Interviewer: The binder covers a largely helical surface, rich in methionine, phenylalanine and leucine, on an EF-hand domain-containing protein from Aspergillaceae.

The target, possibly a single domain of that protein, is: MSAADSKGTQGFYDELKALFQQADKSGEGKLALPEFKSAVKGSASGSQLSDAQLEAMFNFYDEEKSGFVSFESVWKKMNSMMK

The starting nanobody, numbered sequentially along its chain, is: EVQLLESGGGEVQPGGSLRLSCAASGFTLSIYLMSWYRQAPGKQREWVSVIFWAGITGYAESVKGRFTISRDNAKNTLYLQMSSLRAEDTAVYYCVRHGPGGSPSDSDYYAYWGQGTLVTVKP

This is the structural model for those sequences.
């Protein structure tokens, strides 16, 4: 089975979780705005984004206004759309 | 203003291929969660595929292994490469942008839909 065959919902979940684990240098399970910006800018498509765009993305995923974004907060938003 | 314009639909034989395009304007496509949905005649809309800003993709089980979502950030365009098409893939396909409204203070969820493009797979 190719890697493409693992791209269903579970595959998406696993890759998203791995992305957050790599970005979470402190091991606290969540990213503050600077860490979030670095993680997004490190991606191929994210390097073109302005600080304002990155802050809007951060605020979209930080719906509880905790000052942090976690894998769980992003997955919560995404999972509701994949039905 | 936000606009999504789908194209590339048409008629195809079973086992054939098509590539759908979604030209986005009024926003930067790569920072939003982008999806394809479809609606077959007499059926409810169903999610087909998603791409996240980090390039991570997901697919419904019914299309996994046959469809590939991608984007071209320089052209601000989303794609759906469809292969091994079947009669049950016949539907209107919609490009959808998910996320905040666009003003800096608006963190509410919105979905913006294109007009759709028809894909018909002949019996």
């Amino acid at each position: 089975m190719s890697a493409a065959d693992s791209k269903g919902t579970q595959g998406f979940y696993d890759e998203l979780k791995a992305l957050f684990q790599q970005a979470d240098k402190s091991g606290e399970g969540k990213l503050a705005l600077p860490e979030f910006k670095s993680a997004v800018k490190g991606s191929a498509s994210g390097s073109q984004l302005s600080d304002a765009q990155l802050e809007a993305m951060f605020n979209f995923y930080d719906e509880e206004k905790s000052g942090f974004v976690s894998f769980e907060s992003v997955w919560k938003k995404m999972n509701s759309m994949m039905k | 203003e936000v606009q999504l314009l789908e194209s590339g639909g048409g008629e195809v034989q079973p086992g054939g291929s098509l590539r759908l395009s979604c030209a986005a304007s009024g926003f930067t496509l790569s920072i939003y969660l982008m999806s394809w949905y479809r609606q077959a005649p007499g059926k409810q809309r169903e999610w087909v595929s998603v791409i996240f800003w980090a390039g991570i993709t997901g697919y419904a089980e019914s299309v996994k292994g046959r469809f590939t979502i991608s984007r071209d950030n320089a052209k601000n365009t989303l794609y759906l490469q469809m292969s091994s098409l079947r009669a049950e893939d016949t539907a209107v396909y919609y490009c959808v942008r998910h996320g905040p409204g666009g003003s800096p203070s608006d963190s509410d969820y919105y979905a913006y839909w294109g007009q759709g493009t028809l894909v018909t797979v002949k019996p």

How do the two meet?

Designer: Every structure here is modelled, and every effect on binding comes from calculation rather than measurement. In the binder's CDR2, Val50, Phe52 and Ile56 gather around target Phe12, while binder Trp53 lies against target Val40 and Met57. Binder Leu33, His98 and Tyr109 meet target Met81. Each step modifies the template, meaning the best design so far.

Interviewer: What does T57M/D108F do?

Designer: Thr57 in CDR2 grazes target Phe12, and Asp108 in CDR3 grazes target Phe60. Predicted binding is essentially unchanged, so the template stays. The methionine only brushes target Lys7 and Phe12, the phenylalanine finds no lasting partner, and binder Tyr109 loses its packing. The added hydrophobic bulk apparently goes unused.

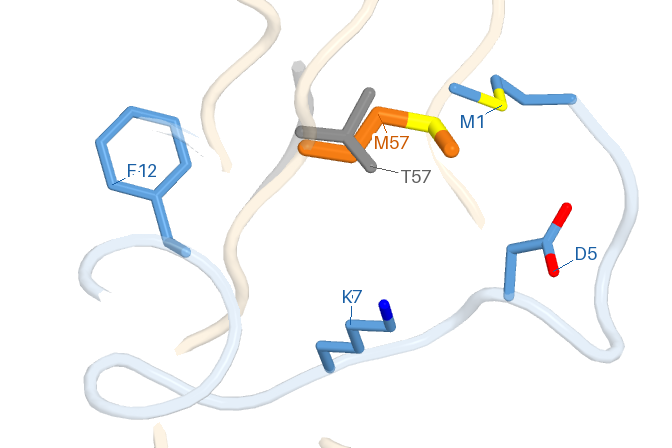
T57M is shown near target Lys7 and Phe12, with the old side chain gray, the new one orange and target residues blue. In every panel, a dashed line is a polar contact in that particular model; the text counts only contacts that most of the models share.

Interviewer: And G58V/Y59V, further along CDR2?

Designer: Gly58 lightly touches target Gly8 and Phe12, and Tyr59 skims the target loop from Lys7 to Thr9. The pair is expected to hurt. No reliable pose emerges, so the contacts offer no explanation.

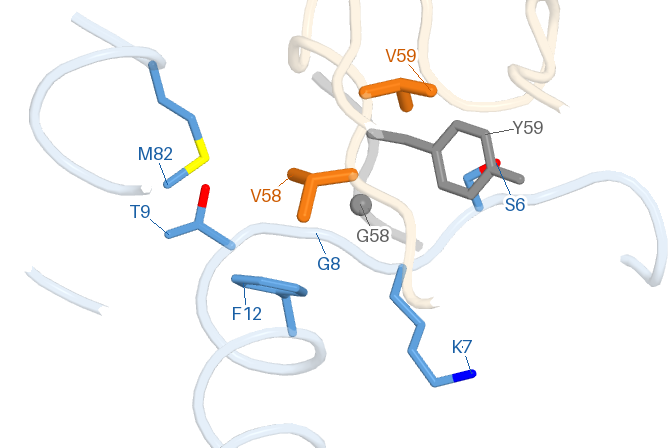
G58V/Y59V appears with target Lys7, Gly8, Thr9 and Phe12.

Interviewer: What about G99E in CDR3?

Designer: Gly99 has only a faint contact with target Phe60. Predicted binding is reduced, and the binder cannot be placed with confidence. A charged side chain may be poorly suited beside that aromatic ring.

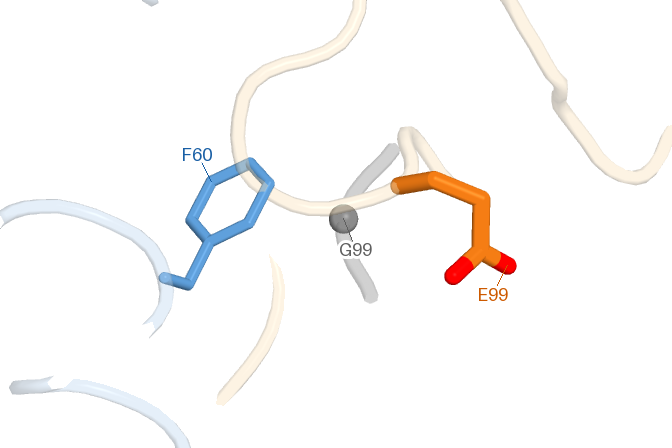
G99E is laid onto the template's pose beside target Phe60.

Interviewer: How does W53I/G99F fare?

Designer: Besides packing against target Val40 and Met57, Trp53 hydrogen-bonds through its backbone to target Ser45; Gly99 sits by target Phe60. The prediction is about level, and the template stands. Ile53 makes only glancing contacts and binder Tyr109 leaves target Met81, but Phe99 rests on target Gln53 and Met57. New packing from CDR3 may offset the losses.

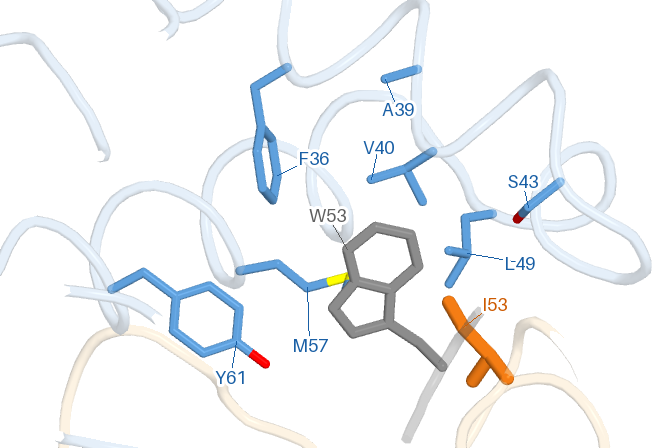
W53I is shown among target Val40, Ser43, Leu49 and Met57.

Interviewer: What happens with I31L/Y59K?

Designer: Ile31 in CDR1 leans on target Leu49, and Tyr59 borders the target loop around Gly8. This step is predicted to weaken binding. Its pose is uncertain, and neither mutation can be singled out.

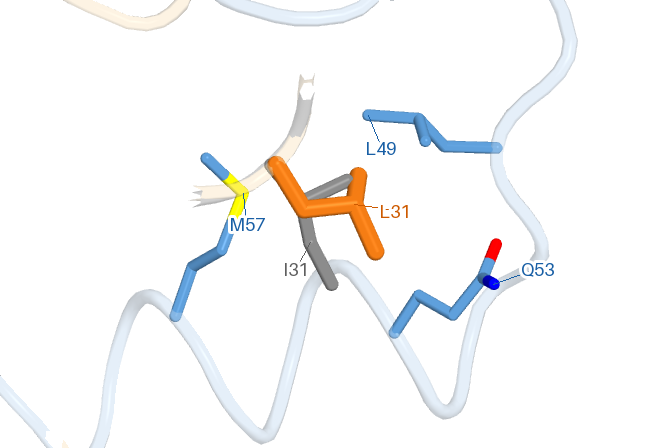
I31L appears beside target Leu49, Gln53 and Met57.

Interviewer: And T57Y on its own?

Designer: Thr57 just reaches target Phe12. Predicted binding hardly moves, so threonine stays. Tyr57 packs against target Ala4 and Lys7, binder Trp53 adds target Ser43, and binder Gly65 gains a backbone hydrogen bond with target Asp5. Contacts near the end of the target chain may be worth little.

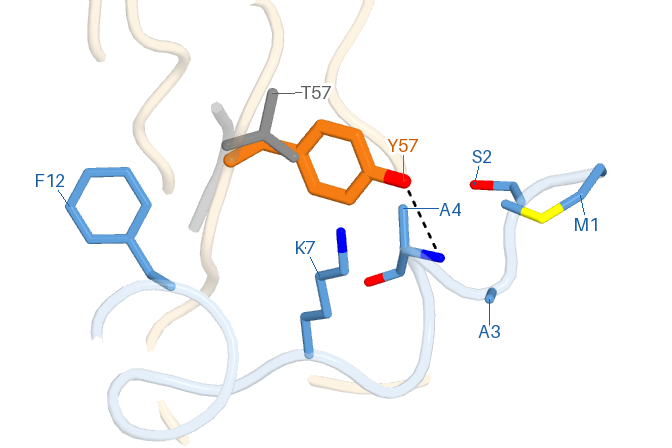
T57Y is shown with target Ala4, Lys7 and Phe12.

Interviewer: What comes of I31A/T57K?

Designer: Ile31 rests on target Leu49, and Thr57 brushes target Phe12. The predicted effect is neutral, and neither mutation is kept. Ala31 still packs against Leu49, suggesting that a large side chain is unnecessary there, while Lys57 only grazes target Asp5 and Phe12.

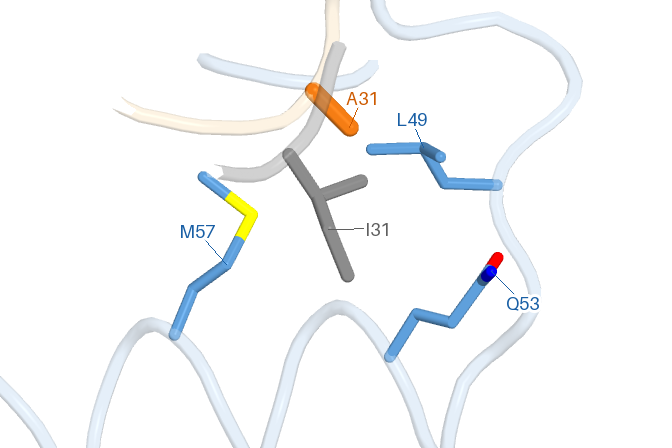
I31A appears with target Leu49, Gln53 and Met57.

Interviewer: What about S30T/I31A, both in CDR1?

Designer: Ser30 lightly touches target Ser45, and Ile31 lies against target Leu49. This pair comes out ahead in the prediction and becomes the template. Thr30 packs against Ser45 and hydrogen-bonds to its backbone, while Ala31 only skims target Leu49 and Met57. Threonine's added methyl may help seat it against the target loop, though no variant isolates that mutation.

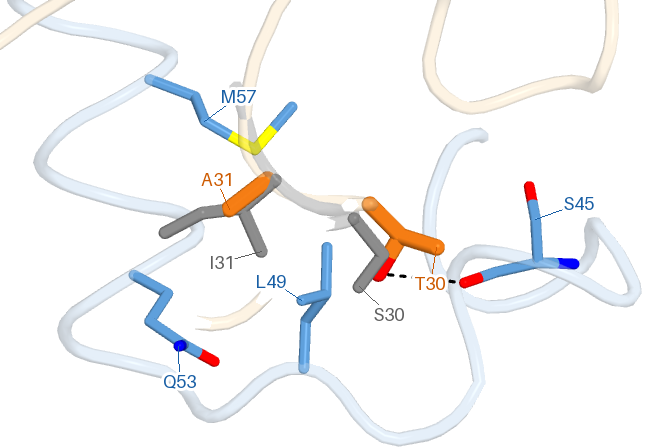
S30T/I31A is shown with target Ser45, Leu49, Gln53 and Met57.

Interviewer: How does W53K/P100W compare?

Designer: Trp53 now contacts target Leu19, Val40, Met57 and Ser45, and Pro100 in CDR3 sits on target Ala56 and Phe60. Predicted binding is sharply reduced, with no dependable pose. A charge in a hydrophobic patch, crowding by the new tryptophan, or both could be responsible.

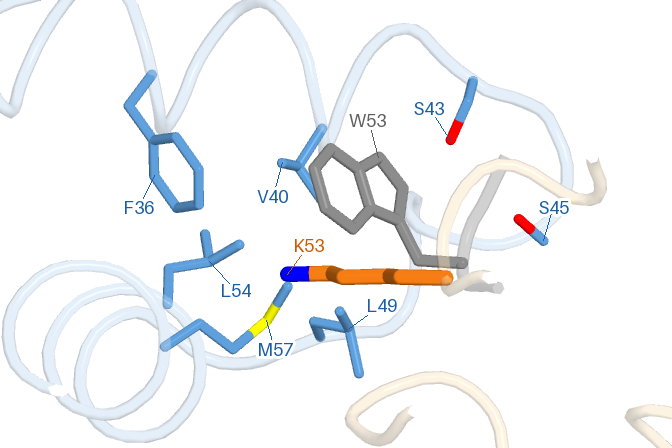
W53K is laid onto the template's pose near target Val40, Ser45 and Met57.

Interviewer: And W53Y/H98P?

Designer: Trp53 has those same partners, and His98 in CDR3 packs against target Met81. The predicted effect is negative. Tyr53 keeps the hydrophobic contacts without the bond to target Ser45, and Pro98 meets target Phe60 and Met81. The pose shifts, however, and binder Pro100 leaves target Ala56. The added proline may reshape CDR3, but the tyrosine could also contribute.

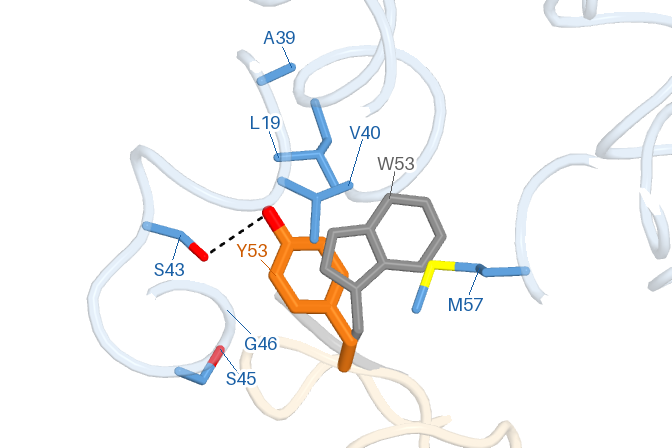
W53Y appears among target Leu19, Val40, Ser45 and Met57.

Interviewer: What does T30D/P104G do?

Designer: Thr30 holds target Ser45, while Pro104 in CDR3 rests on target Ala52 and Glu55 and hydrogen-bonds through its backbone to target Asn59. The step comes out behind in the prediction. Asp30 adds a hydrogen bond to Ser45, but binder Trp53 and Arg71 lose theirs to it, and binder Thr28 loses its bond to target Gln53. Gly104 retains only faint contacts. The losses seem to outweigh the local gain.

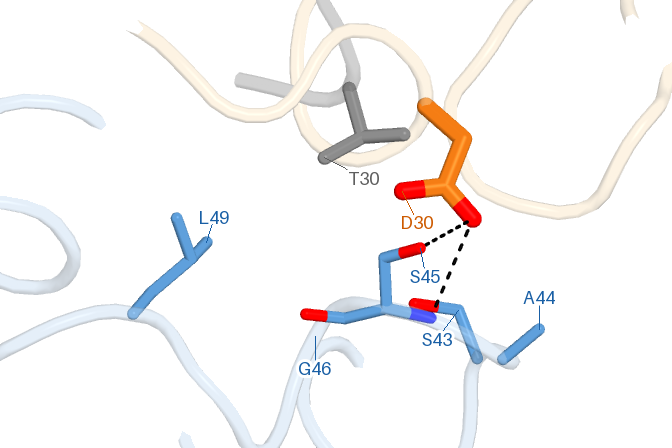
T30D is shown beside target Ser43, Ala44, Ser45 and Gly46.

Interviewer: What about F52N/P100G?

Designer: Phe52 packs against target Phe12, Leu16, Tyr61 and Met78, and Pro100 against target Ala56 and Phe60. Predicted binding is improved, and both mutations join the template. Asn52 keeps only Phe12, and Gly100 makes little contact. Binder Trp53 now reaches Tyr61 and Met78, giving up target Leu19 and Ser45. Binder Ile56 also leaves Leu19, and binder His98 gains a hydrogen bond to the backbone of target Met81. The smaller residues may let their neighbours settle better, with tryptophan taking over some of phenylalanine's partners.

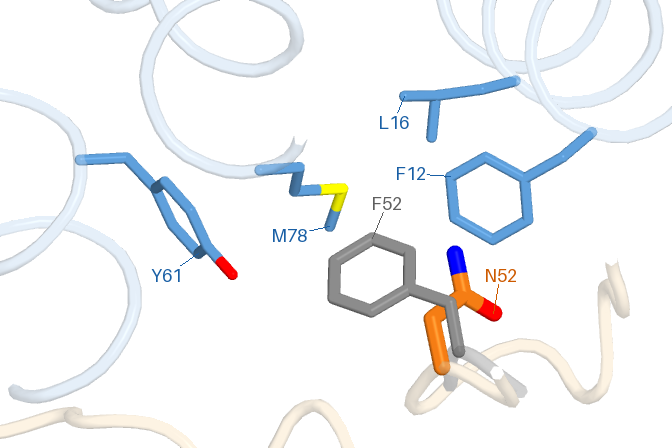
F52N appears with target Phe12, Leu16, Tyr61 and Met78.

Interviewer: How does W53M/G58I fare?

Designer: Trp53 lies among target Val40, Met57, Tyr61 and Met78, and Gly58 grazes target Phe12. The pair is expected to hurt badly, and no trustworthy pose results. Methionine may fail to replace the broad ring, or isoleucine may not fit where glycine does.

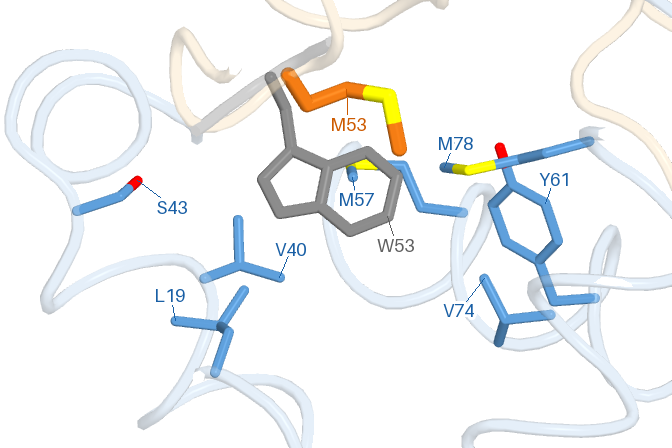
W53M is laid onto the template's pose among target Val40, Met57, Tyr61 and Met78.

Interviewer: And N52F/W53T?

Designer: Asn52 rests on target Phe12, and Trp53 occupies the same hydrophobic patch. This falls far behind in the prediction, leaving the binder's placement unclear. Restoring phenylalanine apparently cannot make up for shrinking its neighbour to a small, polar residue.

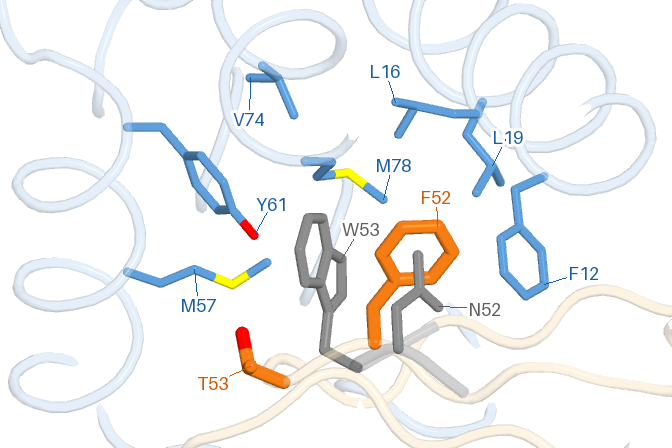
N52F/W53T is shown with target Phe12, Leu16, Met57, Tyr61 and Met78.

Interviewer: What happens with A111D?

Designer: Ala111 in CDR3 has no persistent contact with the target. The mutation is predicted to strengthen binding and is carried forward. Asp111 itself only brushes target Met81. Elsewhere, binder Ala31 and Ile56 pack against target Leu49 and Leu19 respectively, and the backbone of binder Gly101 hydrogen-bonds to target Gln53. Binder Thr28 and Tyr37 lose their bonds to target Gln53 and Met81. The benefit looks indirect, perhaps through the shape of CDR3.

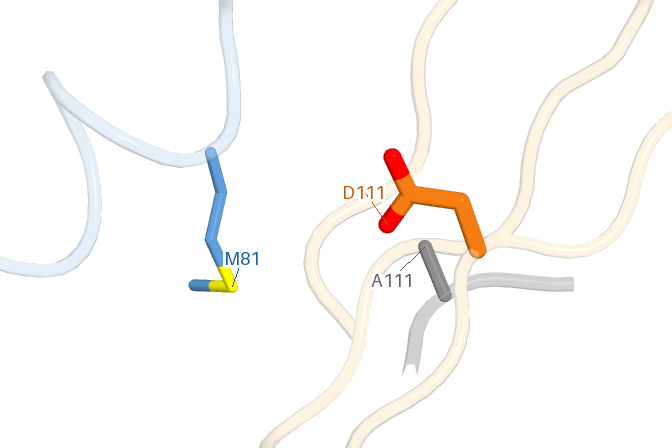
A111D appears beside target Met81.

Interviewer: And A31S?

Designer: Ala31 sits against target Leu49. Predicted binding is reduced, so alanine stays. Ser31 keeps that contact and binder Thr30 gains packing with target Ser45, but binder Gly101 loses its bond to target Gln53. A hydroxyl may be less suitable than a plain methyl beside leucine.

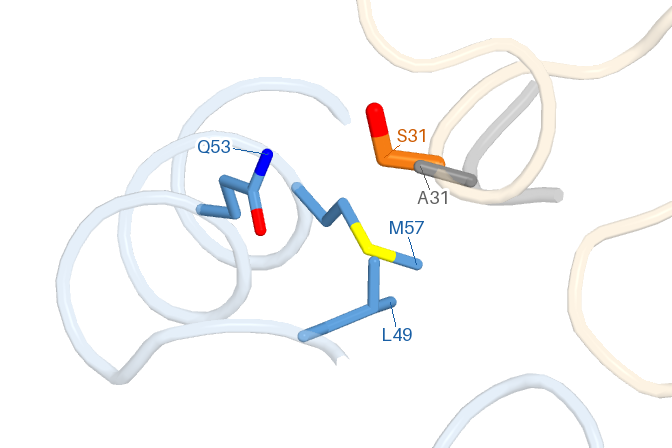
A31S is shown with target Leu49, Gln53 and Met57.

Interviewer: Which design is best overall?

Designer: The one carrying S30T/I31A/F52N/P100G/A111D. Its predicted binding is far better than the starting design's, and its modelled interface is moderately confident.

Its sequence is: EVQLLESGGGEVQPGGSLRLSCAASGFTLTAYLMSWYRQAPGKQREWVSVINWAGITGYAESVKGRFTISRDNAKNTLYLQMSSLRAEDTAVYYCVRHGGGGSPSDSDYYDYWGQGTLVTVKP

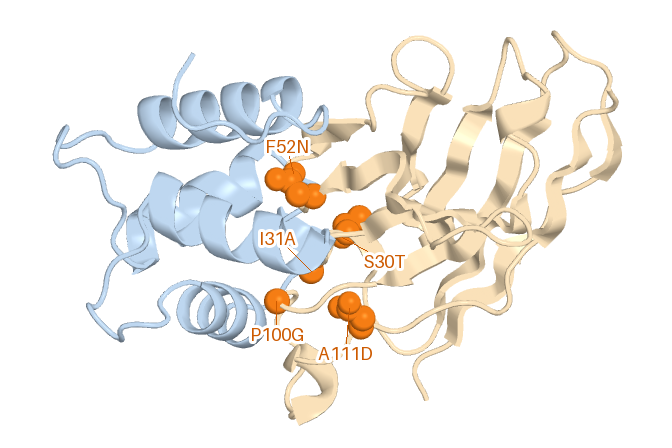
The whole final complex shows the target in pale blue, the binder in pale orange and the side chains that differ from the start as orange spheres.

Interviewer: So what does this target want from a binder?

Designer: The predictions favor a hydrophobic centre built on CDR2. Binder Trp53 lies against target Phe36, Val40, Met57 and Met78, while binder Val50 and Ile56 cover target Phe12. Binder Leu33, Trp47 and Tyr109 extend the packing over target Met81, Met82 and Phe60. Hydrogen bonds from binder Tyr37 and His98 reach the target backbone at Met82 and Met81, and binder Gly101 bonds to target Gln53.

Around that centre, the predictions favor modest side chains on the binder: Asn52 together with Gly100, Thr30 together with Ala31, and aspartate at 111. They disfavor glutamate at 99 and serine at 31. Pairs that replace Gly58 or Tyr59 fall behind, as do those replacing Trp53, except for isoleucine accompanied by Phe99, though pairs leave individual blame uncertain. Larger residues at binder position 57 bring no predicted gain, so an added contact is best judged by what happens across the whole interface.